Substitutions in a minibinder against a DUF1599 protein

The target was a DUF1599 domain-containing protein from Prevotellaceae.

Target sequence: MCSIFSDFKETPIKKESEKSDADRFVDITDKMIDTYKRKNHDYGNAFSEMYDELGINYGYGKIREEVNRIKTLKDNEAQVANEPLEDALLDCANYCILTLMEYQKRKEHGAD

Starting binder, the first template: NREDDLRLLRRYFRVIMRGLDVDDAVDPDDPDSDVLHDILMDLNDANHRFSAADDDDPEPRRELRRVVRRADDDVEAIARRARRARR

All structures and binding changes here were computed by a model that assesses predicted interfaces, and none was measured.

The first candidate was F13→V/D23→Q, both in binder helix 1. F13 had rested against target L54, Y58, G61 and K62, while D23 had hydrogen-bonded to target N68 and paired with K71. The candidate came out far behind in the prediction, with no reliable placement on the target. Valine was probably too short to fill the ring's space, though the two substitutions were not separated.

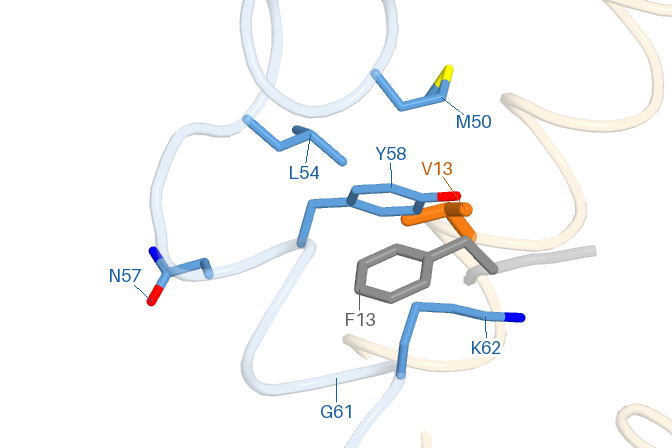
F13→V near target L54, Y58, G61 and K62, with the old side chain gray, the new one orange and target residues blue. Throughout, dashed lines are the polar contacts of just the one model drawn; the text goes by what most predictions agree on, which may be fewer bonds.

R2→Q/Y12→F/D23→V changed three polar residues in helix 1. R2 had formed a salt bridge with target E49, Y12 a hydrogen bond with E65, and D23 its links to N68 and K71. The modelled interaction got weaker. Q2 only grazed E49, F12 leaned on E65 without a hydroxyl to bond with, and V23 made no lasting contact. Any of these lost polar links could have contributed.

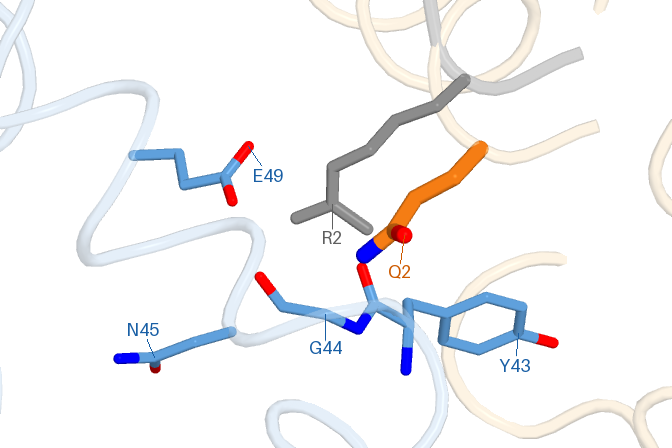
R2→Q beside target Y43 and E49.

R10→S/F13→L replaced the arginine paired with target E53 and the ring lying against L54 and Y58. A large predicted loss followed, and the model could not settle on a bound arrangement. Serine lacks the charge for E53, and leucine, although hydrophobic, may not substitute for a broad, flat ring.

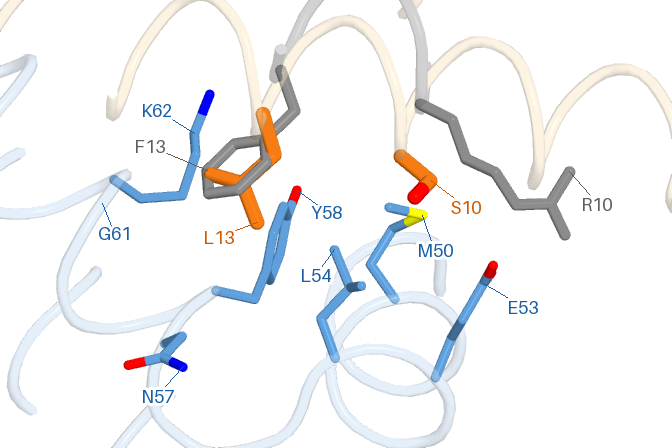
R10→S/F13→L with target M50, E53, L54 and Y58.

M17→K/D24→V/N44→Q involved both helices. In helix 1, M17 had covered target G61 and D24 had paired with R64; in helix 2, N44 had hydrogen-bonded to E65, E66 and R69. This was a much poorer predicted binder, with no dependable pose. Putting a charge over G61 and removing an acid beside R64 were both plausible causes.

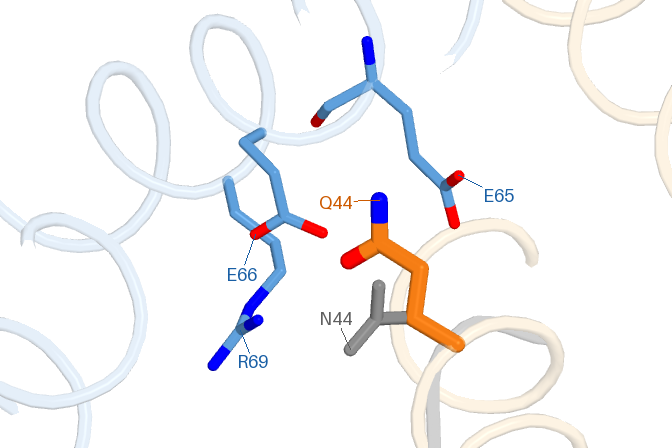
N44→Q, laid onto the template's pose, with target E65, E66 and R69.

R2→K/N44→Q altered the partner of target E49 and lengthened the amide bonded to E65, E66 and R69. It came out ahead in the prediction and became the template. K2 kept the salt bridge, and Q44 lay against target E65 and R69. Binder L6 gained contact with target A46 and binder Y12 with E65, while binder D23 lost its hydrogen bond to N68. Closer packing may explain the gain. Glutamine at 44 was evidently tolerated, which pointed to the helix 1 substitutions in the preceding candidate.

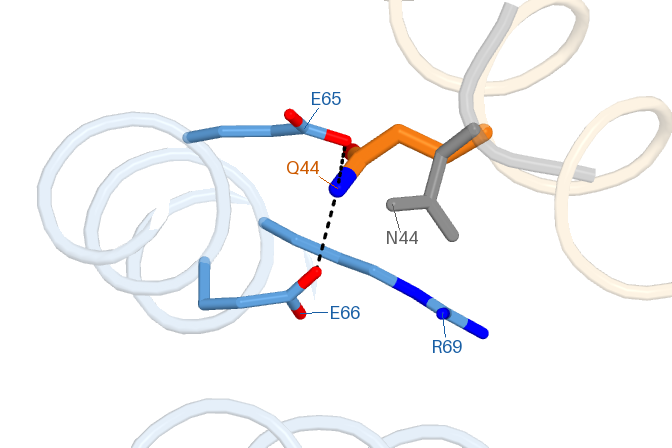
N44→Q among target E65, E66 and R69.

Next came L6→D/Q44→P. L6, in helix 1, had touched target A46 and E49, and Q44 had rested on E65 and R69. The candidate was predicted to bind far more weakly and could not be placed convincingly. Aspartate would face repulsion from target E49, and proline, which lacks a backbone NH, probably disturbed helix 2.

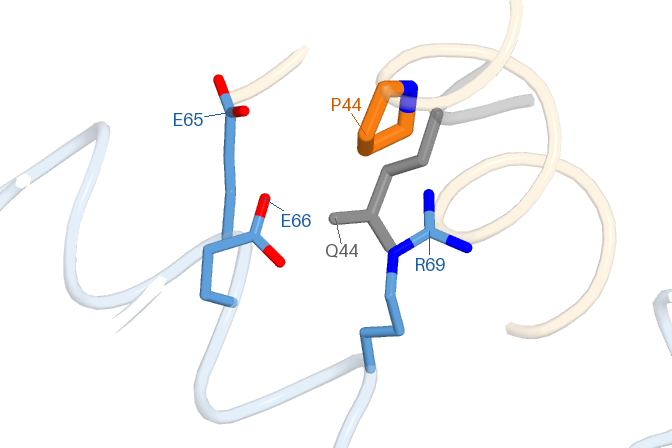
Q44→P near target E65, E66 and R69.

In R10→K/I16→P, the old arginine had contacted target M50 and paired with E53, and the helix 1 isoleucine had sat against E65. The modelled interaction got much weaker, leaving no trustworthy pose. Since lysine preserves the charge, a proline in the middle of the helix seemed the likelier cause.

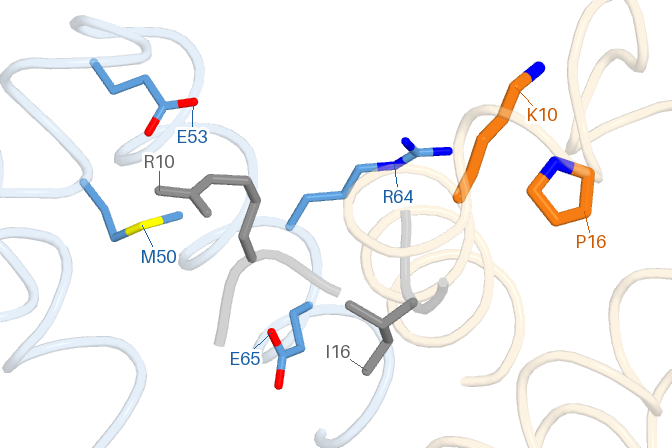
R10→K/I16→P, laid onto the template's pose, with target M50, E53, R64 and E65.

Q44→I/S51→L made two helix 2 positions hydrophobic. Q44 had lain against target E65 and R69, and S51 against Y43. The result was a predicted loss. I44 kept the same neighbours, but L51 only brushed target Y95. Binder L6, F13 and H48 lost their respective contacts with target A46, K62 and D91, suggesting that the new side chains seated the helices less well on this charged surface.

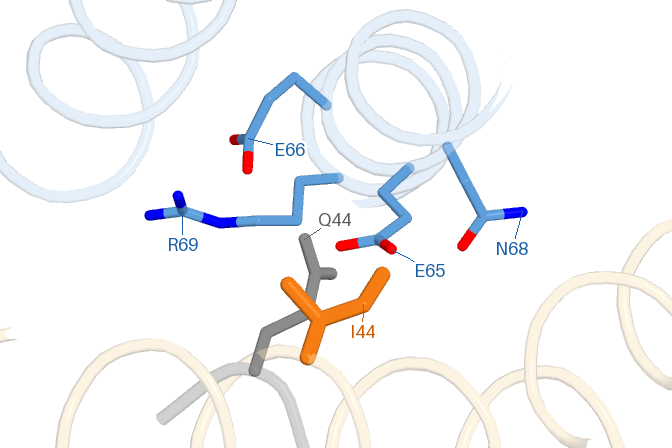
Q44→I with target E65, E66, N68 and R69.

R10→A/S51→D shortened the residue touching target M50 and E53 and put an acid in place of the serine on Y43. This candidate fell behind in the prediction. A10 hardly reached M50, and D51 hardly reached target K39. Binder D55 picked up target Y43, but binder Q44 lost its contact with E65 and H48 its bond to D91. Giving up the E53 salt bridge probably accounted for part of the loss.

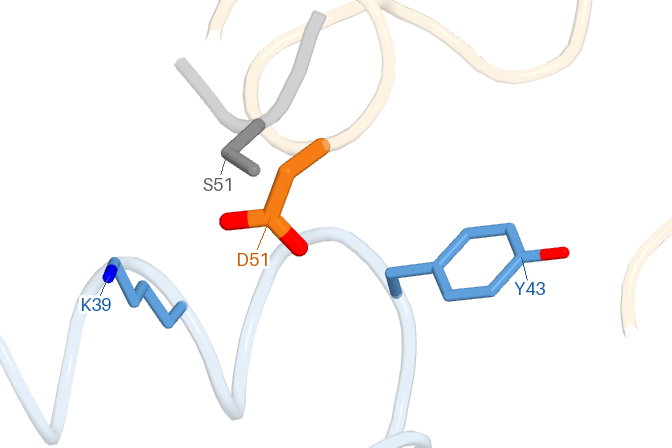
S51→D near target K39 and Y43.

R10→K/D21→F/H37→D followed. R10 had contacted target M50 and E53, D21 in helix 1 had paired with R64, and H37 in helix 2 had skimmed T72. It was a poorer predicted binder. K10 retained both partners and the salt bridge, whereas F21 found no stable contact and D37 stayed at the fringe of target K71 and T72. Binder L6 also lost target E49, and binder H48 its bond to D91. The missing acid beside R64 looked more costly than the lysine.

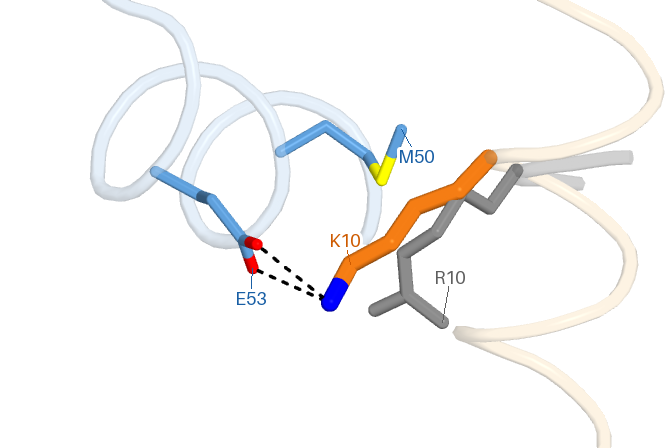
R10→K beside target M50 and E53.

I16→M/H48→K changed the isoleucine on target E65 and a helix 2 histidine that had hydrogen-bonded to R69 and D91. The modelled interaction got stronger, and both substitutions entered the template. M16 still rested on E65, while K48 formed salt bridges with target E66 and D91. A long, flexible side chain with a full positive charge should suit these acids better than a mostly neutral histidine, although methionine may have helped too.

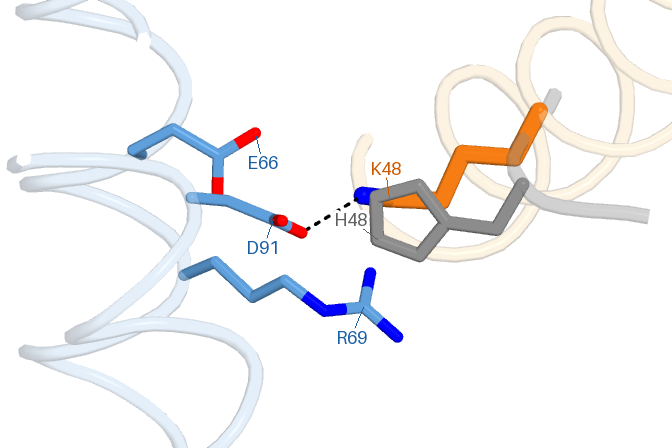
H48→K with target E66, R69 and D91.

The next candidate was F13→I/M41→E/Q44→D. F13 had covered target L54, Y58 and G61, and M41, in helix 2, had lain on R69 and L73. In this template Q44 had hydrogen-bonded to E65, E66 and R69. The predicted loss was large, and the binder shifted. I13 held only Y58. Both new acids paired with target R69, and D44 also with K62, but D44 sat close to the like charge of E65. Despite some new packing along helix 1, binder R10 lost its salt bridge to E53 and Y12 its bond to E65. The added ion pairs apparently could not offset the repulsion and the lost hydrophobic contacts.

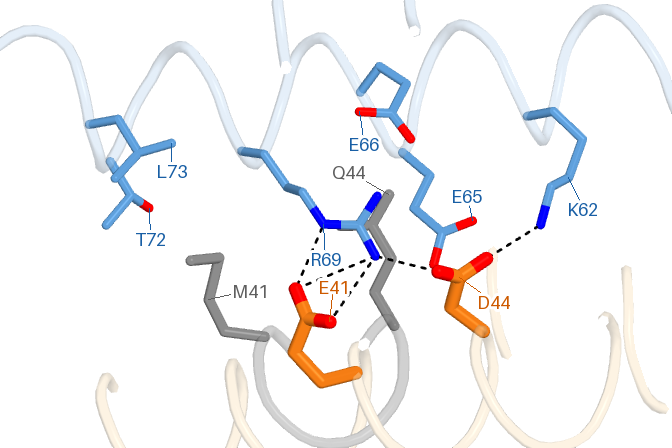
M41→E/Q44→D with target K62, E65, R69 and L73.

L6→K/N47→G replaced the leucine on target E49 and M50 and a helix 2 asparagine that had just reached K62. It was predicted to bind more weakly. K6 made only glancing contact with target M50 and E53, forming no salt bridge despite the nearby acids, and G47 had no persistent partner. Leucine's packing was probably missed, and glycine may have loosened the helix.

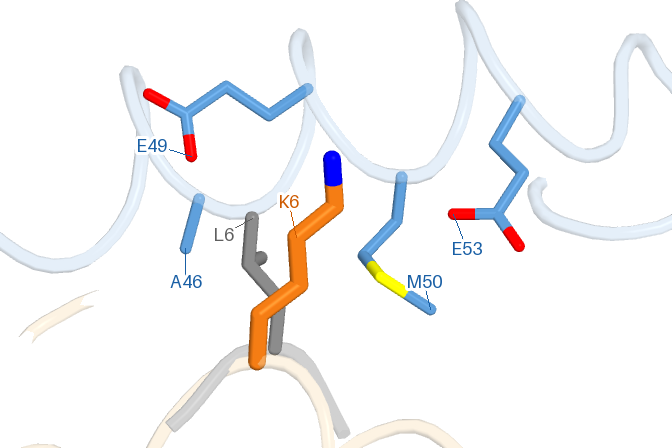
L6→K near target A46, E49, M50 and E53.

Y12→H/F13→Y exchanged neighbouring rings. Y12 had both touched and hydrogen-bonded to target E65, and F13 had covered L54, Y58 and G61. The pair came out behind in the prediction. H12 scarcely met E65. Y13 kept L54 and Y58 and bonded to the backbone of target N57, but no longer lay on G61. Its hydroxyl may have drawn the ring out of position, though the lost E65 bond was another possible cause.

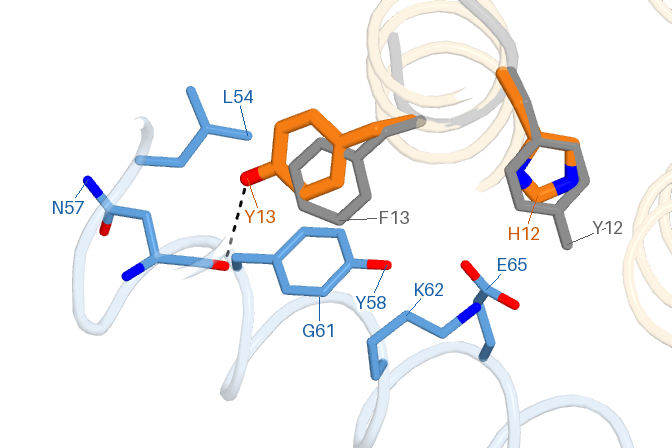
Y12→H/F13→Y with target L54, N57, Y58, G61 and E65.

Y12→L/D21→S removed the tyrosine bonded to target E65 and the aspartate paired with R64. The modelled interaction weakened sharply. Neither new residue held a contact, and binder L20 lost its backbone hydrogen bond to R64. As with D21→F, a predicted loss accompanied removal of the acid, suggesting that it helped anchor this end of helix 1.

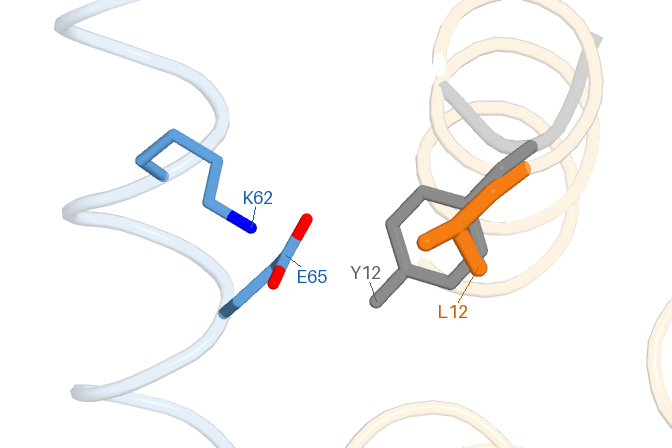
Y12→L near target K62 and E65.

In Y12→H/D23→L/H37→Q, the old tyrosine had bonded to target E65, the aspartate had paired with K71, and the histidine had only skirted N68, K71 and T72. This was a better predicted binder and became the template. Q37 hydrogen-bonded to target N68 and T72, and binder M17 gained contact with E65. H12 made little contact with E65, and L23 little with N68 and K71. Glutamine's amide, able to both donate and accept hydrogen bonds, was the likeliest source of the gain, though it was not tested alone. The result also made F13→Y the stronger suspect in Y12→H/F13→Y.

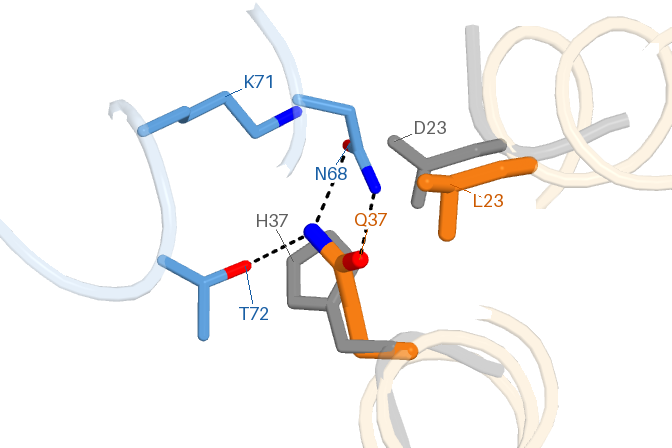
D23→L/H37→Q with target N68, K71 and T72.

That candidate was the best overall, far ahead of the start in the prediction and with a confidently modelled interface. It carried R2→K/Y12→H/I16→M/D23→L/H37→Q/N44→Q/H48→K.

Final binder: NKEDDLRLLRRHFRVMMRGLDVLDAVDPDDPDSDVLQDILMDLQDANKRFSAADDDDPEPRRELRRVVRRADDDVEAIARRARRARR

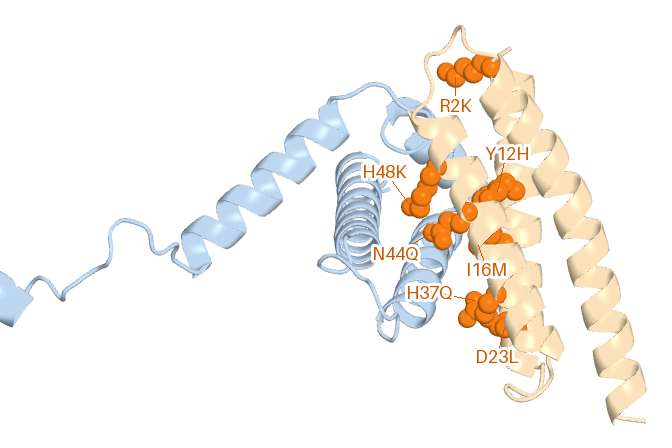
The whole final complex, with the target pale blue, the binder pale orange and side chains that differ from the start as orange spheres.

The predictions favored a hydrophobic stripe on binder helix 1, flanked by matching charges. At its centre, phenylalanine at 13 covered target L54, Y58, G61 and K62, and every candidate that replaced it fell behind. Binder L6 rested on target E49, while binder M16, M17 and L20 lined the stretch from target G61 to N68. Positive side chains at binder 2 and 10 suited target E49 and E53, and acids at binder 21 and 24 suited target R64. The starting polar contacts at binder 12 and 23 could be given up, at least alongside Q37.

On helix 2, the predictions favored glutamine at 37 for target N68 and T72, methionine at 41 against R69, T72 and L73, and glutamine at 44 among E65, E66 and R69. Binder D45 paired with target R69, and lysine at 48 reached both E66 and D91. Because substitutions always came in groups, these preferences remained inferences. The predictions argued against proline or glycine within the helices, charges at binder 6, 17 or 41, an acid at 44 beside target E65, and removing the partners of target E53 and R64.